How does a small protein grip a surface that mixes the backbone hydrogen-bonding groups of a strand with greasy side chains and scattered charges? That is the problem posed by this site on 1,4-dihydroxy-2-naphthoyl-CoA hydrolase from Prochlorococcus marinus, and we approach it with a 66-residue minibinder. Every structure and binding outcome here is a computed prediction, with nothing measured at the bench.

Here is the target: MKPADWLILQKKVRFGDCDSAGVIHFHNLLKWSHEAWEESIEIYGIPSQDIFPDFSIRKSQIIFPIVNCEANFLAPIKIGDLLKVKIVPHKINTHLFQVNSFFIKNGNKVAEGKIIHCSLDIDSRDKIELPDQLERWIEASNVSTNLKEC

And here is the starting binder: GRSRLDVDRERRRAVLTIDVDAGDDPPLWLANFDRILRLLERFQPVVNRLFDQGIPFTISADFHWR

Folding the sequences together gives this model.
Amino acid sequence: MKPADWLILQKKVRFGDCDSAGVIHFHNLLKWSHEAWEESIEIYGIPSQDIFPDFSIRKSQIIFPIVNCEANFLAPIKIGDLLKVKIVPHKINTHLFQVNSFFIKNGNKVAEGKIIHCSLDIDSRDKIELPDQLERWIEASNVSTNLKEC
Amino acid sequence: GRSRLDVDRERRRAVLTIDVDAGDDPPLWLANFDRILRLLERFQPVVNRLFDQGIPFTISADFHWR
Repeated sequence: MKPADWLILQKKVRFGDCDSAGVIHFHNLLKWSHEAWEESIEIYGIPSQDIFPDFSIRKSQIIFPIVNCEANFLAPIKIGDLLKVKIVPHKINTHLFQVNSFFIKNGNKVAEGKIIHCSLDIDSRDKIELPDQLERWIEASNVSTNLKEC
Repeated sequence: GRSRLDVDRERRRAVLTIDVDAGDDPPLWLANFDRILRLLERFQPVVNRLFDQGIPFTISADFHWR
């Protein structure tokens, strides 16, 4: 399995994603950006329950609140479009990571997103190290073929 | 919680900046993303008009907690 297998995803634009004026709901860029890295970790092999447990059933000691997010709507997105979603996760420091999302239609970037998460202990509210499995996913996602002995 | 829309028609830029008070309850921090999505729905008509005029749109949100 190569990094592209969990870093290049698809999104089909459906009727419910668009408003009555024929434009996608702009909040979808942020929603899809979050969903993209959720899907990515599952493909990589991280069960979603390890990151997003059902709090009504069990407690999680680690939560990942959003610190910052950004989205750019660059060109029209219509019902029926098939988008390639490329994500780039990046560890900022011991307790912060970022995921950039690039939305591509017919080879052209039409939108982009960014979400920054903090890793916290739910009880103490202290910033804590990212879990090893997330760190491994980020490291595996950032292997550069151009850093080989060229 | 406050928001600000800056439009530069000559440079064809529009930026919605949002400052979200996430509070100090950890479960509320997990729900704060939903708050921003709902706020953006309220701005949808304004953003649609800007986009019809060929003005790209940027959303930037920061979340604060104790």

Each mutant is made from the running best, and its substitutions carry forward only if it takes over that place.

## Mutant 1: W65Y

Judged against the starting design, W65Y confers slightly improved predicted binding and carries forward. In the binder's terminal loop, Trp65 lies against target Pro65, Val67 and Leu120. Tyrosine keeps the proline contact and hydrogen-bonds to the backbone of target Ile66, which may offset the lost packing.

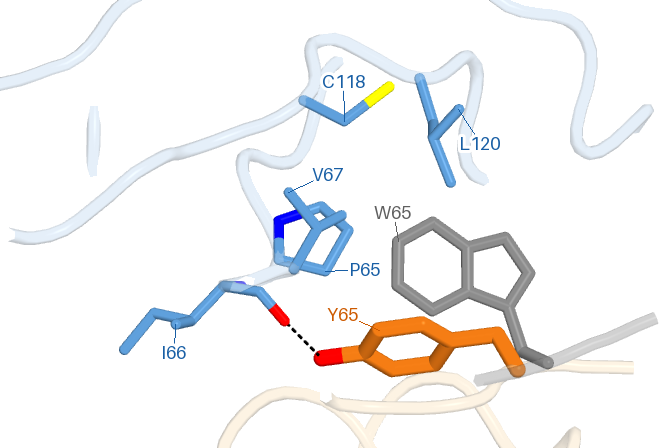
W65Y is shown with the old side chain gray, the new one orange, and target residues including Pro65, Ile66 and Val67 blue. Each close-up shows one of several predicted models, with close polar atoms joined by dashes; the description keeps to bonds found in a majority of the models.

## Mutant 2: F57E

F57E is predicted to underperform the running best by a wide margin. This binder strand position keeps its backbone hydrogen bond with target Phe73 but loses contact with target Phe26. The likely cost is placing a carboxylate, which prefers water, among aromatic rings.

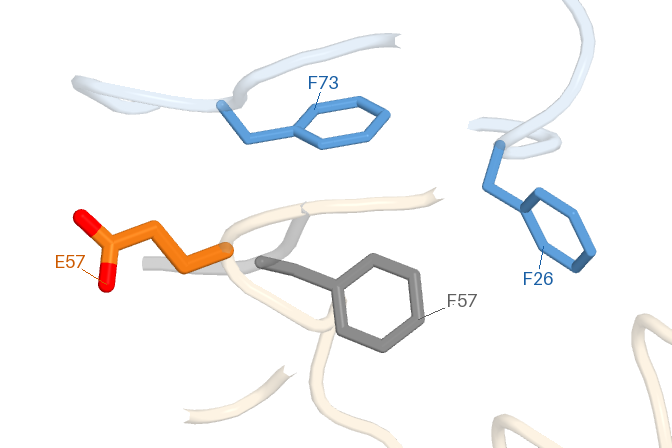
F57E is shown beside target Phe26 and Phe73.

## Mutant 3: E41A and S60I

Modelled binding after E41A and S60I remains comparable. On the binder's helix, alanine gives up Glu41's hydrogen bonds to target His25 and His27. On its strand, Ile60 rests against target Glu70 just as serine does, and finds no new partner.

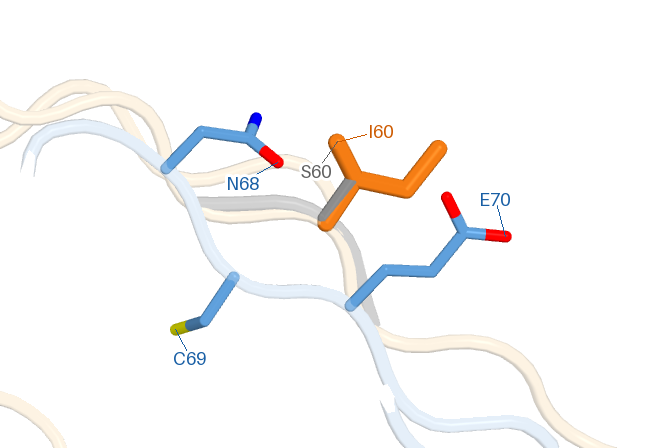
S60I appears with target Asn68, Cys69 and Glu70.

## Mutant 4: F51Y

Following F51Y, the binder is expected to bind about as strongly as before. Its helix residue Phe51 covers target Phe73 through Pro76, whereas tyrosine meets target Val23 and Pro76. One nonpolar patch seems to stand in for another.

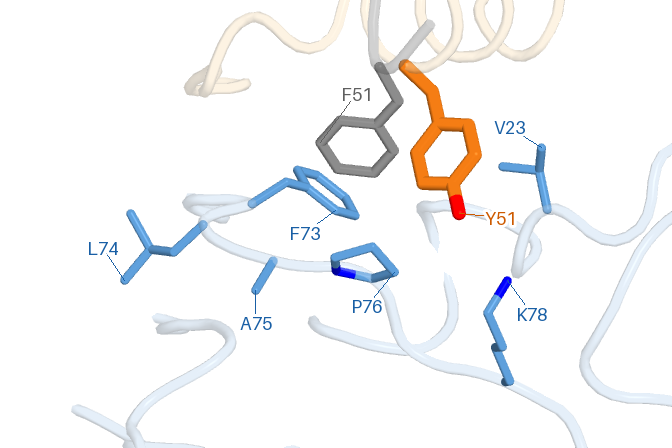
F51Y is drawn near target Val23 and Phe73 through Pro76.

## Mutant 5: V47L and A61I

Against the running best, V47L with A61I confers improved predicted binding, and both carry forward. On the binder's helix, Leu47 keeps valine's contact with target Phe26 but loses target Phe73. On its strand, Ile61 preserves backbone hydrogen bonds to target Asn68 and Cys69 and adds packing against that cysteine. The larger side chains plausibly fill the interface better, though we cannot divide the credit.

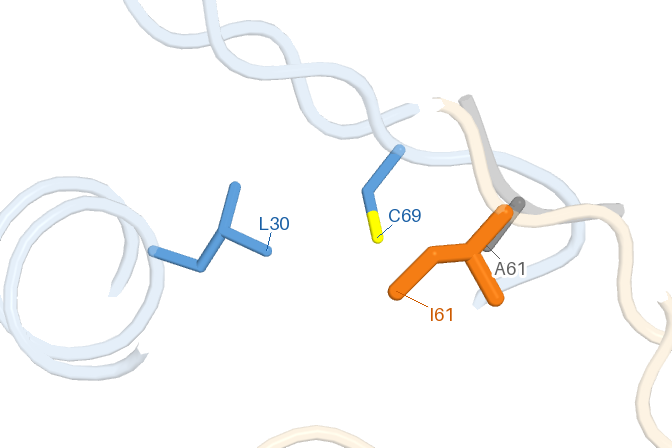
A61I is shown with target Leu30 and Cys69.

## Mutant 6: P56L

P56L roughly matches the running best in predicted binding. The binder's loop proline only grazes target Phe73 and Leu74, while leucine settles against the latter without evident benefit.

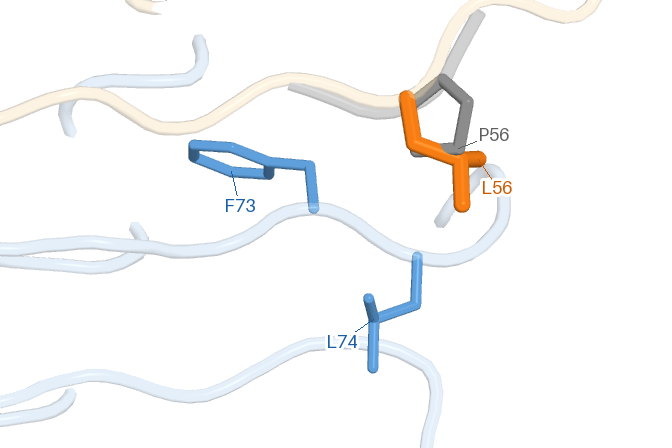
P56L appears beside target Phe73 and Leu74.

## Mutant 7: F57I and I59T

Computed binding after F57I and I59T stays comparable. Binder Ile57 loses the ring's contact with target Phe26 but still touches target Phe73, which binder Thr59 no longer packs against. Both strand positions keep their backbone hydrogen bonds, perhaps because beta-branched residues suit a strand.

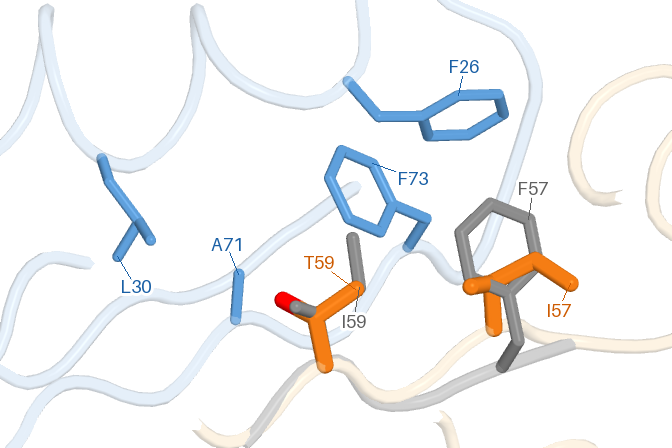
F57I and I59T are drawn with target Phe26, Ala71 and Phe73.

## Mutant 8: N48R and I59T

Following N48R and I59T, predicted binding is about as strong as before. On the binder's helix, Arg48 turns a hydrogen bond with target Asp19 into a salt bridge and shifts its packing from target Phe26 to Val23. Binder Thr59 again loses target Phe73. The effects may be small, or may cancel.

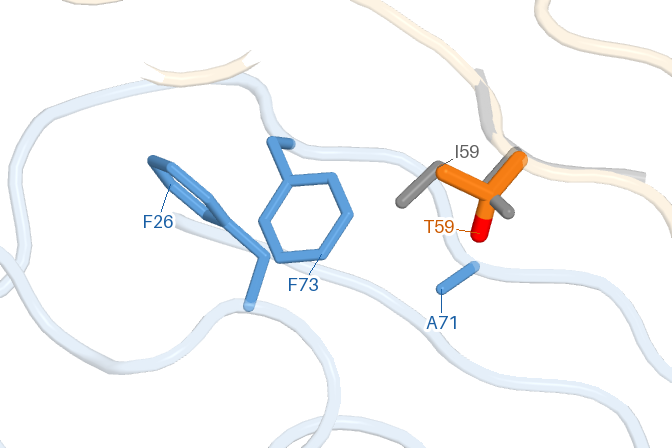
I59T is shown near target Phe26, Ala71 and Phe73.

## Mutant 9: E41A and F57I

Compared with the running best, E41A with F57I confers no clear change in modelled binding. The binder loses Glu41's hydrogen bonds to target His25 and His27, along with Phe57's contact with target Phe26. Those bonds may earn little beyond what water already offers.

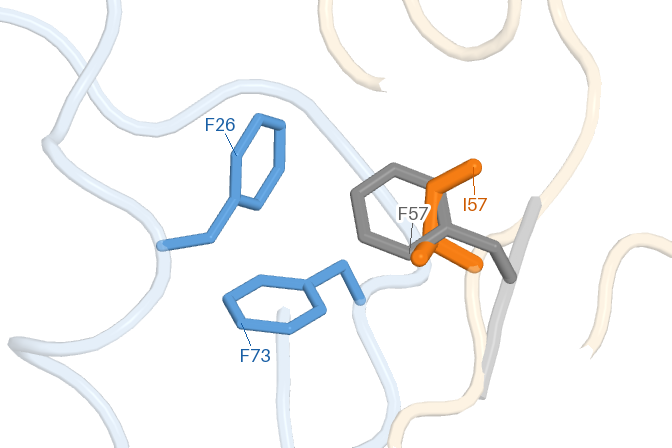
F57I appears with target Phe26 and Phe73.

## Mutant 10: D24A

D24A is predicted to stand level with the running best. This binder loop position hydrogen-bonds to target Arg125 through its backbone, which alanine can do too.

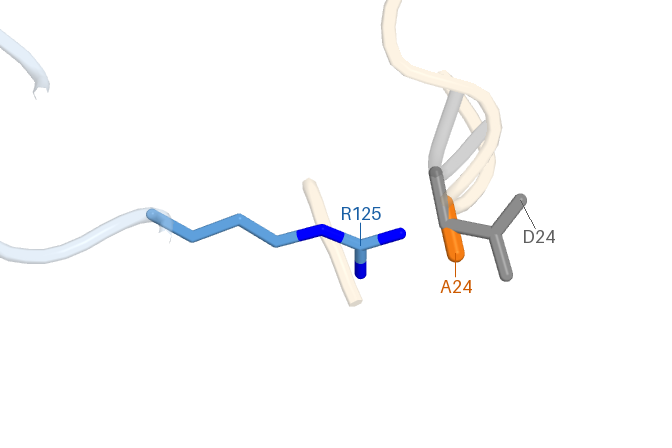
D24A is drawn beside target Arg125.

## Mutant 11: D24W and F51V

Expected binding after D24W and F51V remains similar. Binder Trp24 keeps that backbone bond and adds packing against target Leu120 and Arg125. The smaller Val51 retains target Phe26 and Phe73 but releases target Leu74 through Pro76, so a gain in one place may balance a loss in another.

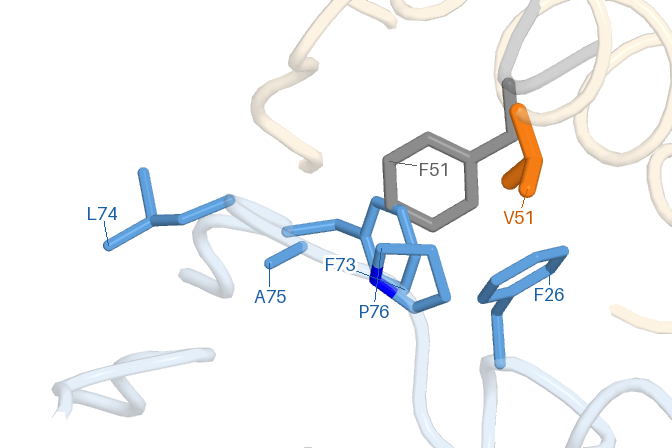
F51V is shown with target Phe26 and Phe73 through Pro76.

## Mutant 12: Q44F

With Q44F, the binder is modelled to hold about as tightly as before. Its helix residue Gln44 hydrogen-bonds to target Asp19 and the backbone of target Ile24 and Phe26. Phenylalanine keeps only packing against that Phe26, and the contacts do not explain why the loss costs so little.

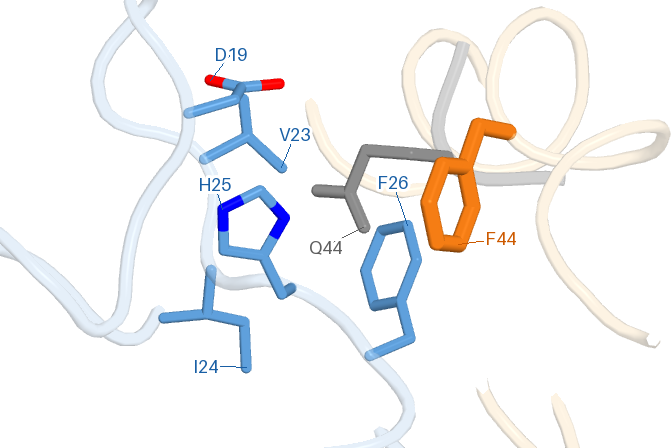
Q44F appears among target Asp19, Ile24, His25 and Phe26.

## Mutant 13: F33H and L40N

Judged against the running best, F33H with L40N confers diminished predicted binding. On the binder's helix, Phe33 nestles among target Leu30, Lys31, His34 and Ile66, whereas histidine hardly reaches the target. Binder Asn40 keeps leucine's contact with target His27 and adds hydrogen bonds to the backbone of target Phe26 and His27. Lost phenyl packing is a plausible cause, but neither substitution is tested alone.

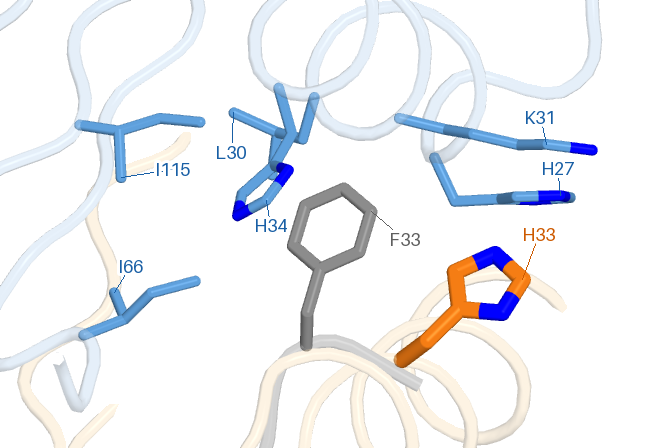
F33H is drawn with target Leu30, Lys31, His34 and Ile66.

## Mutant 14: E41A and D62N

The pair E41A and D62N matches the running best in the predictions. Binder Ala41 again lets go of the target's histidines. On the binder's strand, Asn62 hydrogen-bonds to target Asn68 as aspartate does, so that bond appears not to need a charge.

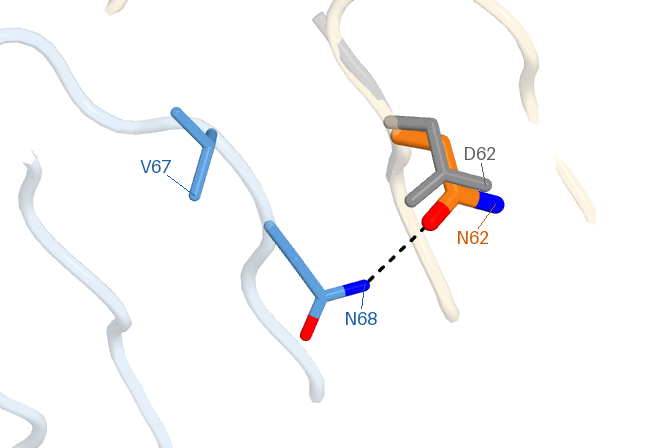
D62N is shown beside target Val67 and Asn68.

## Mutant 15: F57I and Y65W

Predicted binding after F57I and Y65W improves slightly, and both carry forward. Binder Ile57 holds target Phe73 while losing target Phe26. Binder Trp65 trades tyrosine's hydrogen bond for broader packing that reaches target Cys118 and Leu120. This undoes our first substitution, suggesting that the two rings are closely matched and that context matters.

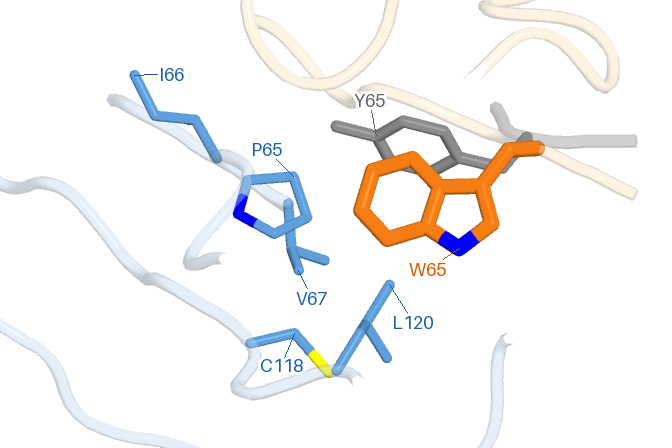
Y65W appears with target Pro65, Ile66, Val67, Cys118 and Leu120.

## Mutant 16: D24S and E41L

Following D24S and E41L, the binder is expected to bind much as before. Its Ser24 loses a salt bridge to target Arg125 but keeps the backbone bond, and its Leu41 lies against target His25 and His27 without hydrogen bonding. Neither carboxylate seems essential.

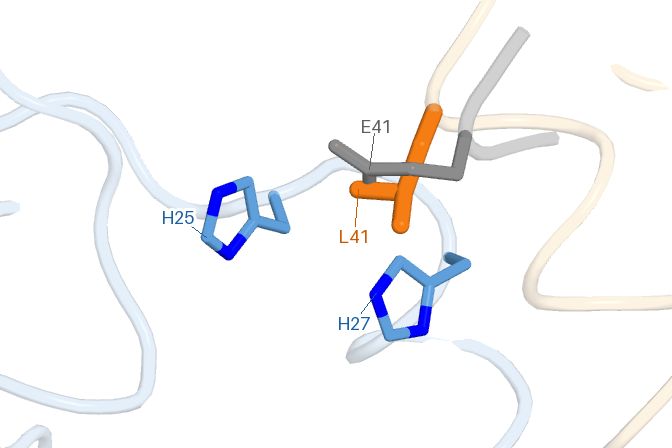
E41L is drawn beside target His25 and His27.

## Mutant 17: I59T

Set against the running best, I59T confers no appreciable change in computed binding. Threonine preserves the backbone pairing with target Ala71 and gives up packing against target Phe73, a contact that therefore looks dispensable.

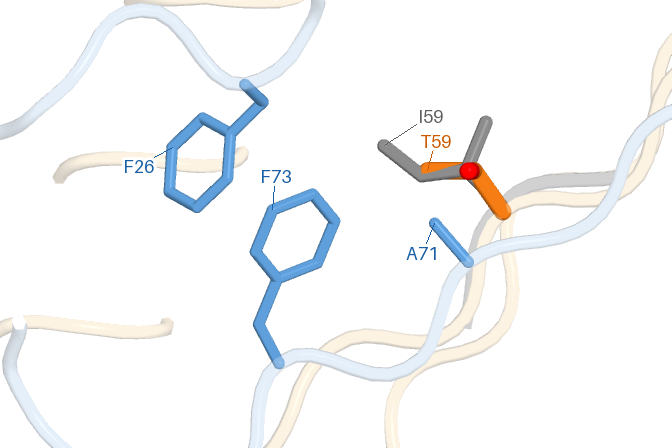
I59T appears with target Phe26, Ala71 and Phe73.

## Mutant 18: L28N and W65Y

Together, L28N and W65Y are predicted to roughly equal the running best. Binder loop position 28 makes no lasting target contact with either side chain. Binder Tyr65 packs less widely than tryptophan but regains the hydrogen bond to the backbone of target Ile66, apparently an even exchange.

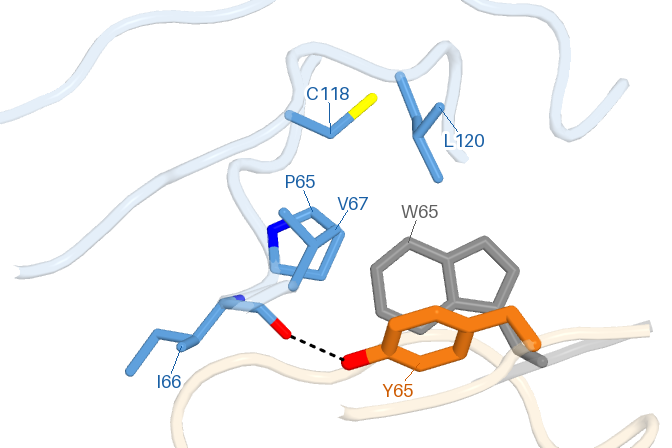
W65Y is shown near target Pro65, Ile66, Val67 and Leu120.

## Mutant 19: P27S

Modelled binding after P27S improves, and this mutant becomes the running best. The binder's loop proline only brushes target Phe55, whereas serine sits against target Phe55, Ile63 and Ile122. Nearby, binder Pro26 gains target Pro65 and Leu120, and binder Trp29 gains target His34, although binder Trp65 loses some packing. Removing proline's backbone constraint may let the loop settle closer.

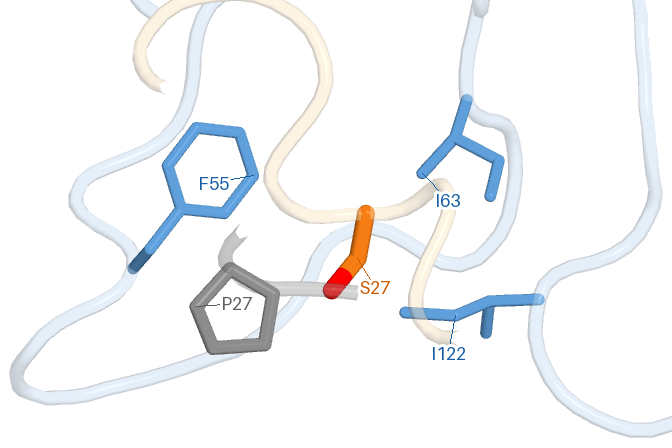
P27S is shown with target Phe55, Ile63 and Ile122, with the old binder overlaid on the new pose.

## What this target wants

The best design overall carries P27S, V47L, F57I and A61I. It is predicted to bind far better than the start, and its interface is modelled with confidence.

Its sequence is: GRSRLDVDRERRRAVLTIDVDAGDDPSLWLANFDRILRLLERFQPVLNRLFDQGIPITISIDFHWR

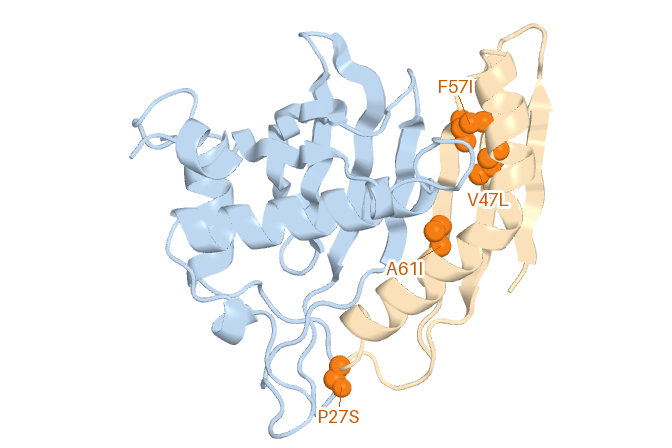
The whole final complex shows the target in pale blue, the binder in pale orange, and side chains that differ from the start as orange spheres.

The predictions favor a binder strand, positions 57 to 63, that pairs its backbone with target Val67 through Phe73 and offers nonpolar side chains: isoleucine or phenylalanine at 57, Ile61 and the untested Phe63. Alongside it, they favor a helix that presents Phe33 to target Leu30 and Ile66, and Leu47 to target Phe26, with the benefit of Leu47 and Ile61 seen only as a pair. Binder Trp29 and Leu37 also pack broadly, though neither is varied. In the binder's loops, serine is preferred to proline at 27, and either tryptophan or tyrosine serves at 65.

The binder's polar side chains at 24, 41, 44, 48 and 62 tolerate the replacements tried, so a modelled hydrogen bond alone is weak evidence that a residue matters. What the predictions advise against is glutamate at binder position 57, or trading its Phe33 and Leu40 together for polar residues.